Client: The target is ciliary neurotrophic factor from Otophysi: MASKEKTVALARLLHEDCTQLLELYTTRETLPSNSVSGSQLVSIPPLTPQLSSTEKICFLHAALRACLHLMDKAITREDTMFPDIPEDEYIKQRKTVRDRLSHLVFSTERLLVGQKRFDAEVQQKYLDYI

The starting minibinder is: SFEEYLKESSKFYQKMLKEAEKALDESSDDDDDDDDDDESERSSELIFELIIRKLIFYLDVFIQVVLNRRPQ

The two are predicted to dock like this:
């Protein structure tokens, strides 16, 4: 069931997974102070009240897809730099995060599809009345 | 530092989520005009948005750190 509550729950779980991933990474590596720029690579513009609920979900979905693409790039780069890393706790957590992000992207997309099918069904039901 | 940056950002998003959840609860307490469904939906949409923004913030941090890392 691709409800909004299910998608929110998935997002909360993924956030916990990301927190654990960052902890595992920082345990392995010392980060330079300039590792994170002042601007994000993926940002969501302000979602104003003029936007419909569907339009807002579209923007959130697009941002999540961009994150998934960049996450795959990051994984590829790390595997290229360190090709023989054994599958330790960090690598397993990185995979978990990537896979849940993919599931969240799909779950958010299904919210858009579900809204379209619901609207078409309501419209057809009205036409059947008349 | 990196740890302080994460802690400050986490506090910011937690504060925003708490305010959105408070607005959701207050819409059920109103004695004036009953437009609770619209207020509840707007609060629920804001909560969803804030959770996604918080998540993307942490993902973006991880991605930047990995992509900016130099080989030996």
């Amino acid at each position: 069931m691709a409800s909004k509550e299910k998608t929110v729950a998935l997002a909360r779980l993924l956030h916990e997974d990301c927190t654990q991933l960052l902890e595992l990474y920082t345990t392995r590596e010392t980060l330079p102070s300039n590792s994170v720029s002042g601007s994000q690579l993926v940002s969501i513009p302000p979602l104003t009240p003029q936007l419909s609920s569907t339009e807002k979900i579209c923007f959130l979905h697009a941002a999540l897809r961009a994150c998934l693409h960049l996450m795959d790039k990051a994984i590829t780069r790390e595997d290229t730099m360190f090709p023989d890393i054994p599958e330790d706790e960090y690598i397993k957590q990185r995979k978990t995060v990537r896979d849940r992000l993919s599931h969240l992207v799909f779950s958010t997309e299904r919210l858009l599809v579900g809204q379209k099918r619901f609207d078409a069904e309501v419209q057809q039901k009205y036409l059947d009345y008349i | 530092s990196f740890e302080e940056y994460l802690k400050e950002s986490s506090k910011f998003y937690q504060k925003m989520l708490k305010e959105a959840e408070k607005a959701l609860d207050e819409s059920s307490d109103d004695d004036d005009d009953d437009d609770d469904d619209d207020e509840s939906e707007r609060s629920s949409e804001l909560i969803f948005e804030l959770i996604i923004r918080k998540l993307i913030f942490y993902l973006d941090v991880f991605i930047q750190v990995v992509l900016n890392r130099r080989p030996q």

Consultant: All structures and binding changes here are predictions, not measurements.

Client: Can you tell me whether F48→H/I56→V/L67→Q in the binder improves or worsens binding?

Consultant: Worsens it, by prediction. On the binder's second helix, F48 and I56 cover hydrophobic target residues including V8, L60 and L64, while L67 rests on A74 and R77. The candidate docks differently, with H48 hydrogen-bonding to the target's E78 and R94. No single replacement can be blamed.

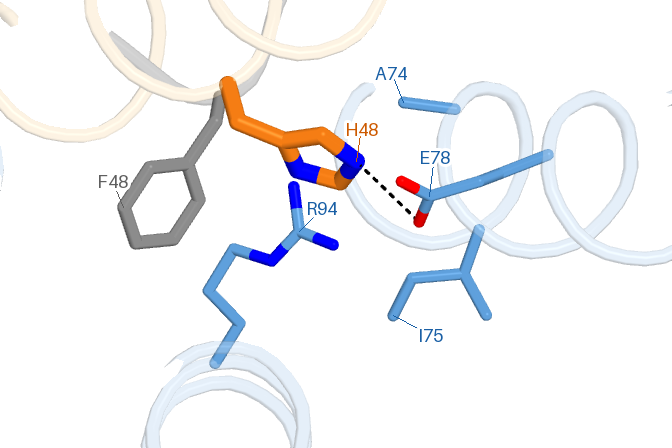
F48→H near target A74, I75, E78 and R94, with the old binder overlaid on the new pose (old side chain gray, new orange, target blue). Here and below, any dashes link polar atoms that lie close in one sampled model; the discussion ignores those that don't recur across predictions.

Client: Tell me whether N68→Y affects binding.

Consultant: It doesn't appear to in the model. A hydrogen bond to the target's S35 backbone gives way to packing on L41, perhaps an even trade. N68 stays.

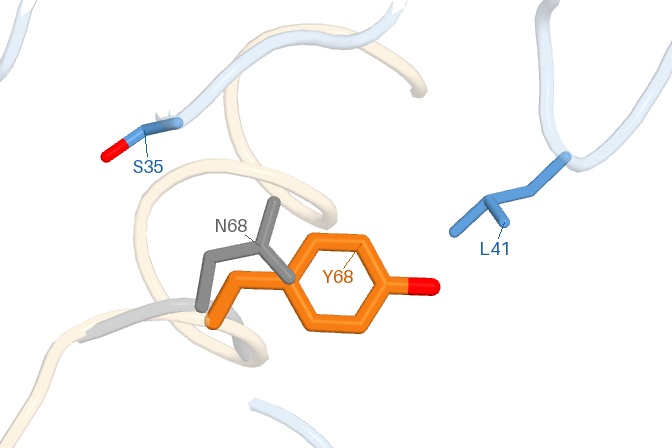
N68→Y with target S35 and L41.

Client: Comment on whether Y5→F favours or disfavours binding.

Consultant: It is predicted to do neither. Y5, on the first helix, only grazes the target's V36, and phenylalanine finds no lasting contact, so the hydroxyl seems dispensable. The working design is unchanged.

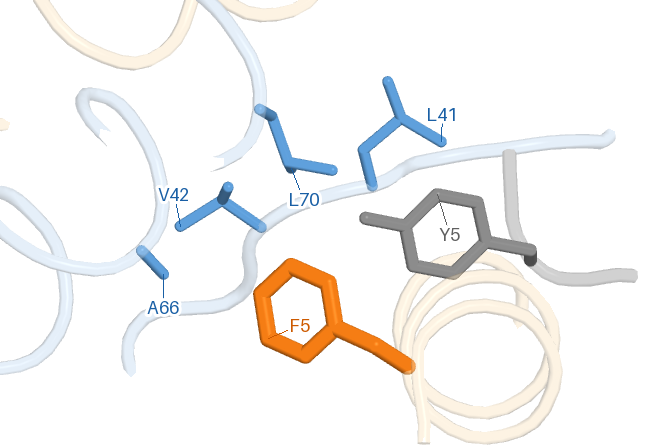
Y5→F with target L41, V42, A66 and L70, the old binder overlaid on the new pose.

Client: Does I51→A/D60→I/L67→F improve or worsen binding?

Consultant: Worsens it, as modelled. A51 gives up most of the packing on the target's A11 and R12, and I60 cannot hydrogen-bond to the L41 and V42 backbone as aspartate does. F67 adds contact with target K73, but the pose shifts. The lost contacts plausibly outweigh that gain.

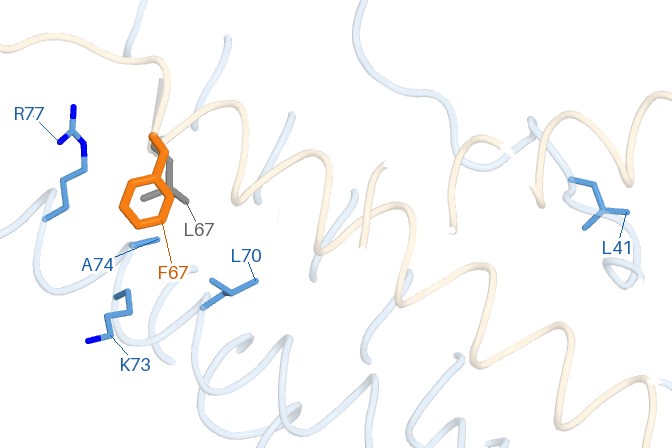
L67→F with target L41, L70, K73, A74 and R77.

Client: Tell me whether F48→L/F62→L/I63→D affects binding.

Consultant: It seems to: predicted binding weakens sharply, and no reliable pose emerges. In the working design, F62 nestles among the target's L21, L22, Y25 and M71, and I63 lies against L70 and M71. Shrinking both aromatics while putting a charge on a greasy patch could explain it, though the effects aren't separated.

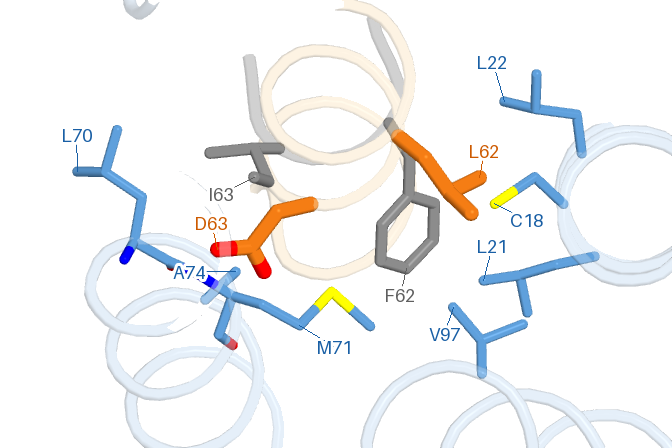
F62→L/I63→D laid onto the earlier pose, with target C18, L21, L22, L70, M71, A74 and V97.

Client: Comment on whether Y5→R favours or disfavours binding.

Consultant: Neither, by prediction. Like phenylalanine, arginine makes no steady target contact, suggesting this position contributes little. Y5 stays.

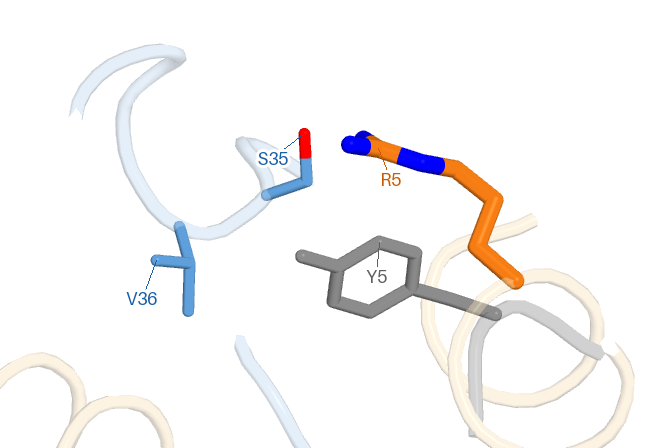
Y5→R with target S35 and V36.

Client: Can you tell me whether F2→L improves or worsens binding?

Consultant: Improves it, in the model, so L2 enters the working design. Near the start of the first helix, F2 touches the target's loop residues L31 and V36, whereas leucine keeps only L31. The contacts don't explain the gain.

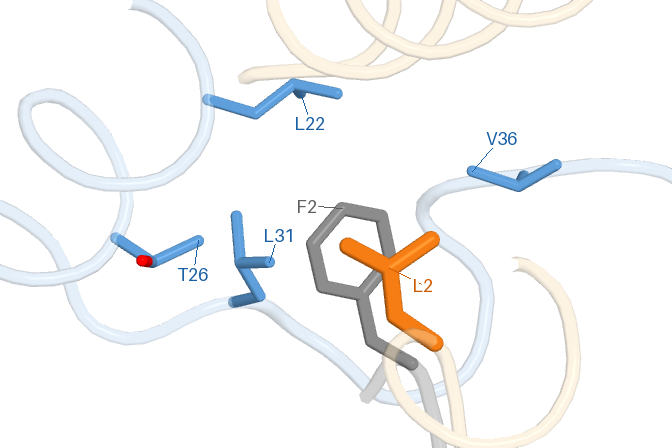
F2→L with target L22, T26, L31 and V36.

Client: Tell me whether D60→S affects binding.

Consultant: It seems to: computed binding weakens, so D60 stays. Aspartate hydrogen-bonds to the target's loop backbone at L41 and V42, which the shorter serine hardly reaches. Isoleucine loses those bonds too, so both reach and hydrogen-bond acceptors probably matter.

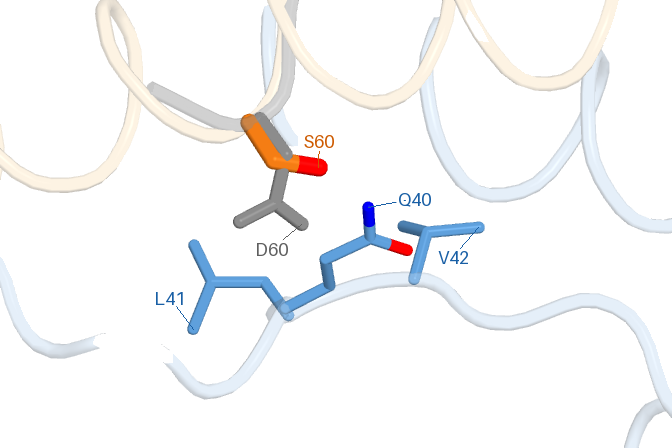
D60→S with target Q40, L41 and V42.

Client: Comment on whether E49→D/I51→F/I52→A favours or disfavours binding.

Consultant: It is predicted to disfavour binding. D49 adds contact with the target's L60 and F51 with H15, but A52 no longer reaches L64. The binder's E45 also loses its salt bridge to target K56. Thinner hydrophobic packing at 52 is one possible cause.

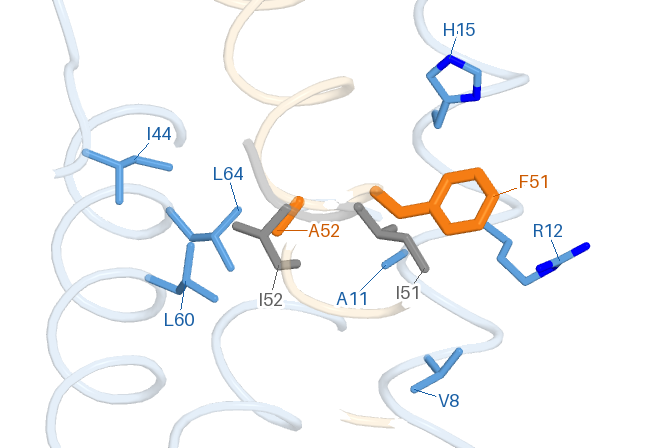
I51→F/I52→A with target V8, A11, R12, H15, I44, L60 and L64.

Client: Does Y58→K improve or worsen binding?

Consultant: Neither; it looks neutral in the model. Tyrosine rests on the target's H15. Lysine keeps that, lies along C18 and L22 and hydrogen-bonds to T19, yet the extra contacts bring no clear benefit. Y58 stays.

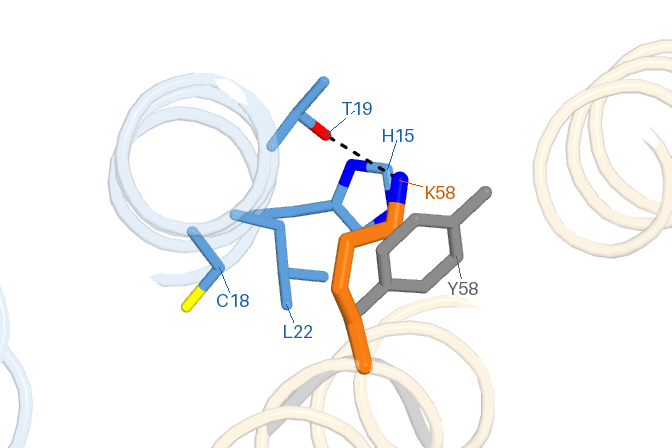
Y58→K with target H15, C18, T19 and L22.

Client: Tell me whether I51→L/V65→L/R70→I affects binding.

Consultant: It seems to: predicted binding improves, and all three join the working design. L51 keeps the target's R12 but loses A11. The longer L65 extends beyond Y25 to the target's L31, S35 and V36. In the binder's tail, R70 only brushes target M81, whereas I70 packs against R77, E78, M81 and F82 and bonds to R77 through its backbone. Broader nonpolar coverage may be the reason, but the credit can't be divided.

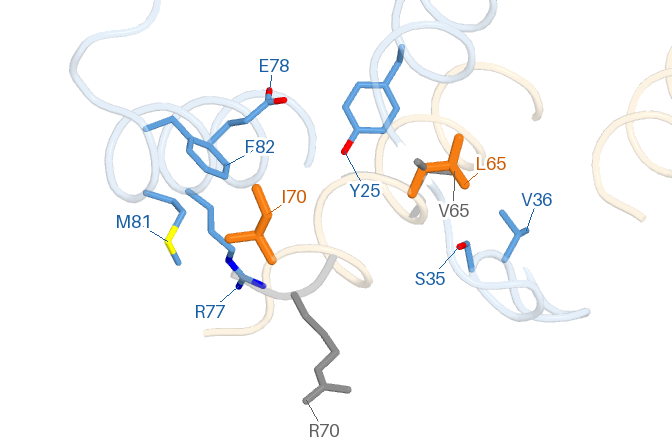
V65→L/R70→I with target Y25, S35, V36, R77, E78, M81 and F82.

Client: Comment on whether F62→Y favours or disfavours binding.

Consultant: It does neither, as computed. The ring keeps most of its packing, losing the target's R94, while the hydroxyl bonds to Y90. The pocket apparently accepts either aromatic, and F62 stays.

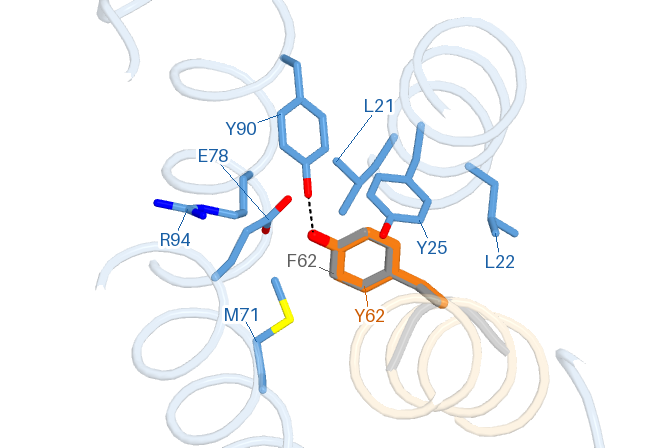
F62→Y with target L21, L22, Y25, M71, E78, Y90 and R94.

Client: Can you tell me whether L67→N improves or worsens binding?

Consultant: Worsens it, by prediction. Asparagine hydrogen-bonds to the target's R77 but gives up leucine's packing on A74 and R77. Nonpolar contact seems worth more here, so L67 remains.

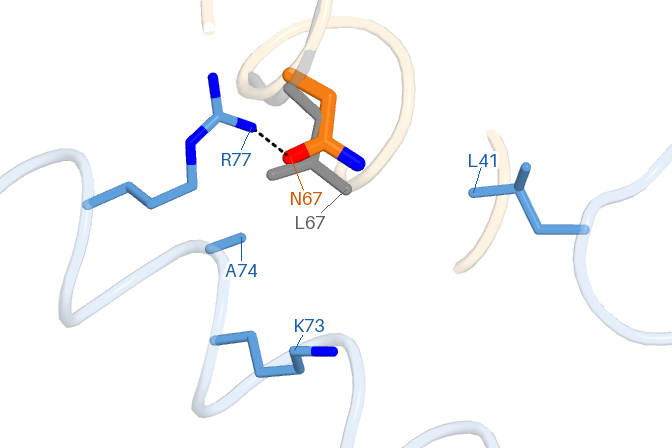
L67→N with target L41, K73, A74 and R77.

Client: Tell me whether K54→R affects binding.

Consultant: It seems to: modelled binding improves, and R54 is carried forward. Both second-helix side chains lie on the target's H15, and arginine also comes near the like-charged R12. That would ordinarily be unfavourable, so the contacts leave the gain unexplained.

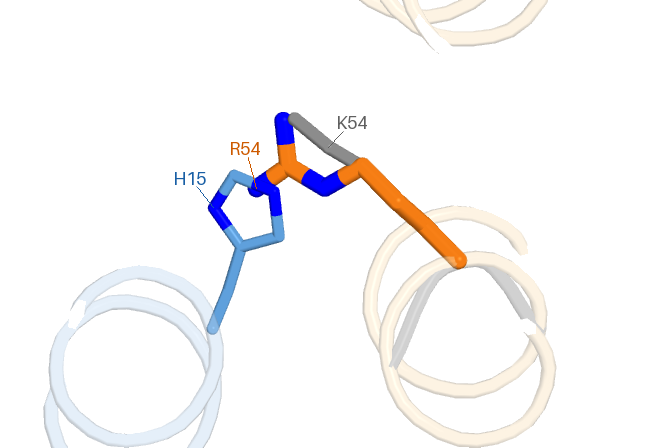
K54→R with target H15.

Client: Comment on whether L55→I/F62→Y/I63→V favours or disfavours binding.

Consultant: It strongly disfavours predicted binding. I55 touches the target's A11 and H15 as well as L14, Y62 loses L22 and R94, and V63 exchanges M71 for L41 and A74. Since F62→Y alone is neutral, suspicion falls on the other replacements or the combination. Branching near the backbone at 55 and a shorter side chain at 63 may fit poorly.

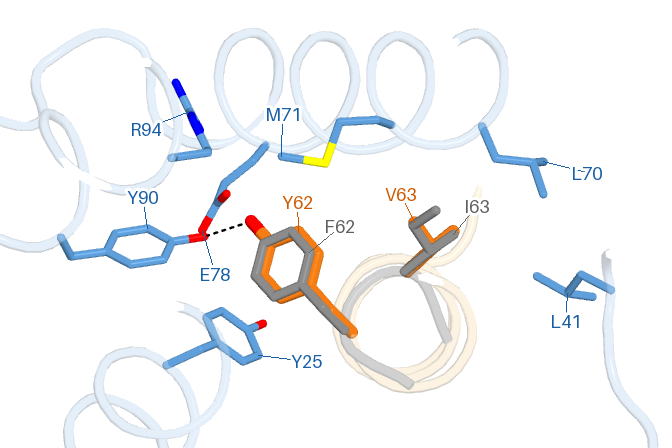
F62→Y/I63→V with target Y25, L41, L70, M71, E78, Y90 and R94.

Client: Does S28→I/E45→Q/F62→Y improve or worsen binding?

Consultant: Neither; the prediction is about level, and the working design stands. Position 28, on the first helix, has no steady target contact either way. Q45 trades the salt bridge with the target's K56 for a hydrogen bond to K4, and Y62 again bonds to Y90.

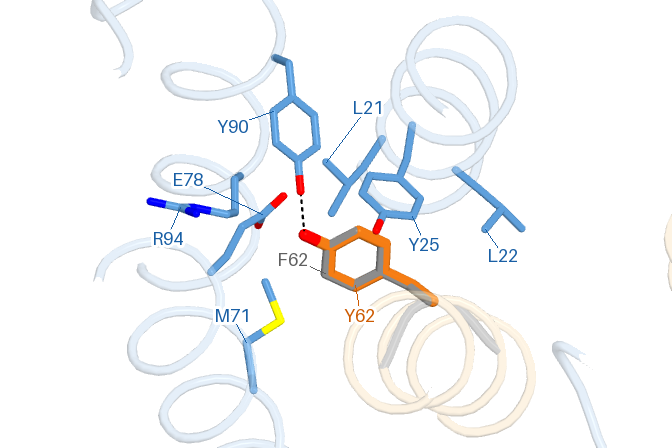
F62→Y with target L21, L22, Y25, M71, E78, Y90 and R94.

Client: Tell me whether E45→Q alone affects binding.

Consultant: It doesn't appear to in the model. Glutamine keeps the hydrogen bond to the target's S53, and its bond to K4 may offset the lost K56 salt bridge. E45 stays.

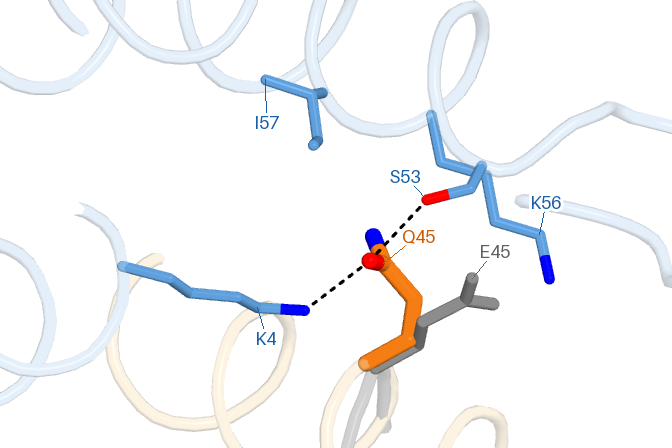
E45→Q with target K4, S53, K56 and I57.

Client: Which design comes out best?

Consultant: The one carrying F2→L/I51→L/K54→R/V65→L/R70→I, with a confidently modelled interface and far better predicted binding than the start: SLEEYLKESSKFYQKMLKEAEKALDESSDDDDDDDDDDESERSSELIFELLIRRLIFYLDVFIQLVLNRIPQ

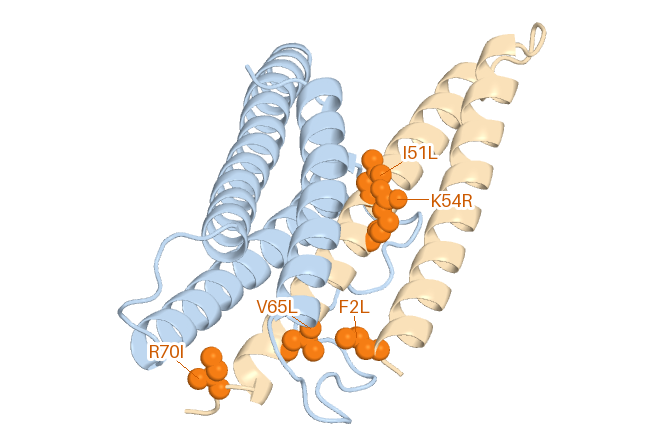
The final complex, target pale blue and binder pale orange, with side chains that differ from the start as orange spheres.

Client: What does this target want from a binder?

Consultant: The predictions favour a helix with a hydrophobic face formed by F48, I52, L55, I56, L59, F62, I63 and L67. Position 62 takes phenylalanine or tyrosine beside the target's Y25 and M71, while 67 prefers leucine to asparagine. Evidence for the rest of that face comes only from contacts or combined replacements.

Among the binder's polar residues, D60 is favoured for gripping the target's loop backbone, with R53 and Q64 also making backbone hydrogen bonds. L65 and I70, adopted together with L51, extend the packing toward the target's V36 and F82. L2 and R54 are favoured without a clear structural reason, and binder positions 5, 45, 58 and 68 tolerate the alternatives tried.

The predictions argue against losing D60's hydrogen bonds and, less directly, against shrinking the central hydrophobic side chains or placing a charge among them. Extra contacts alone don't ensure better predicted binding.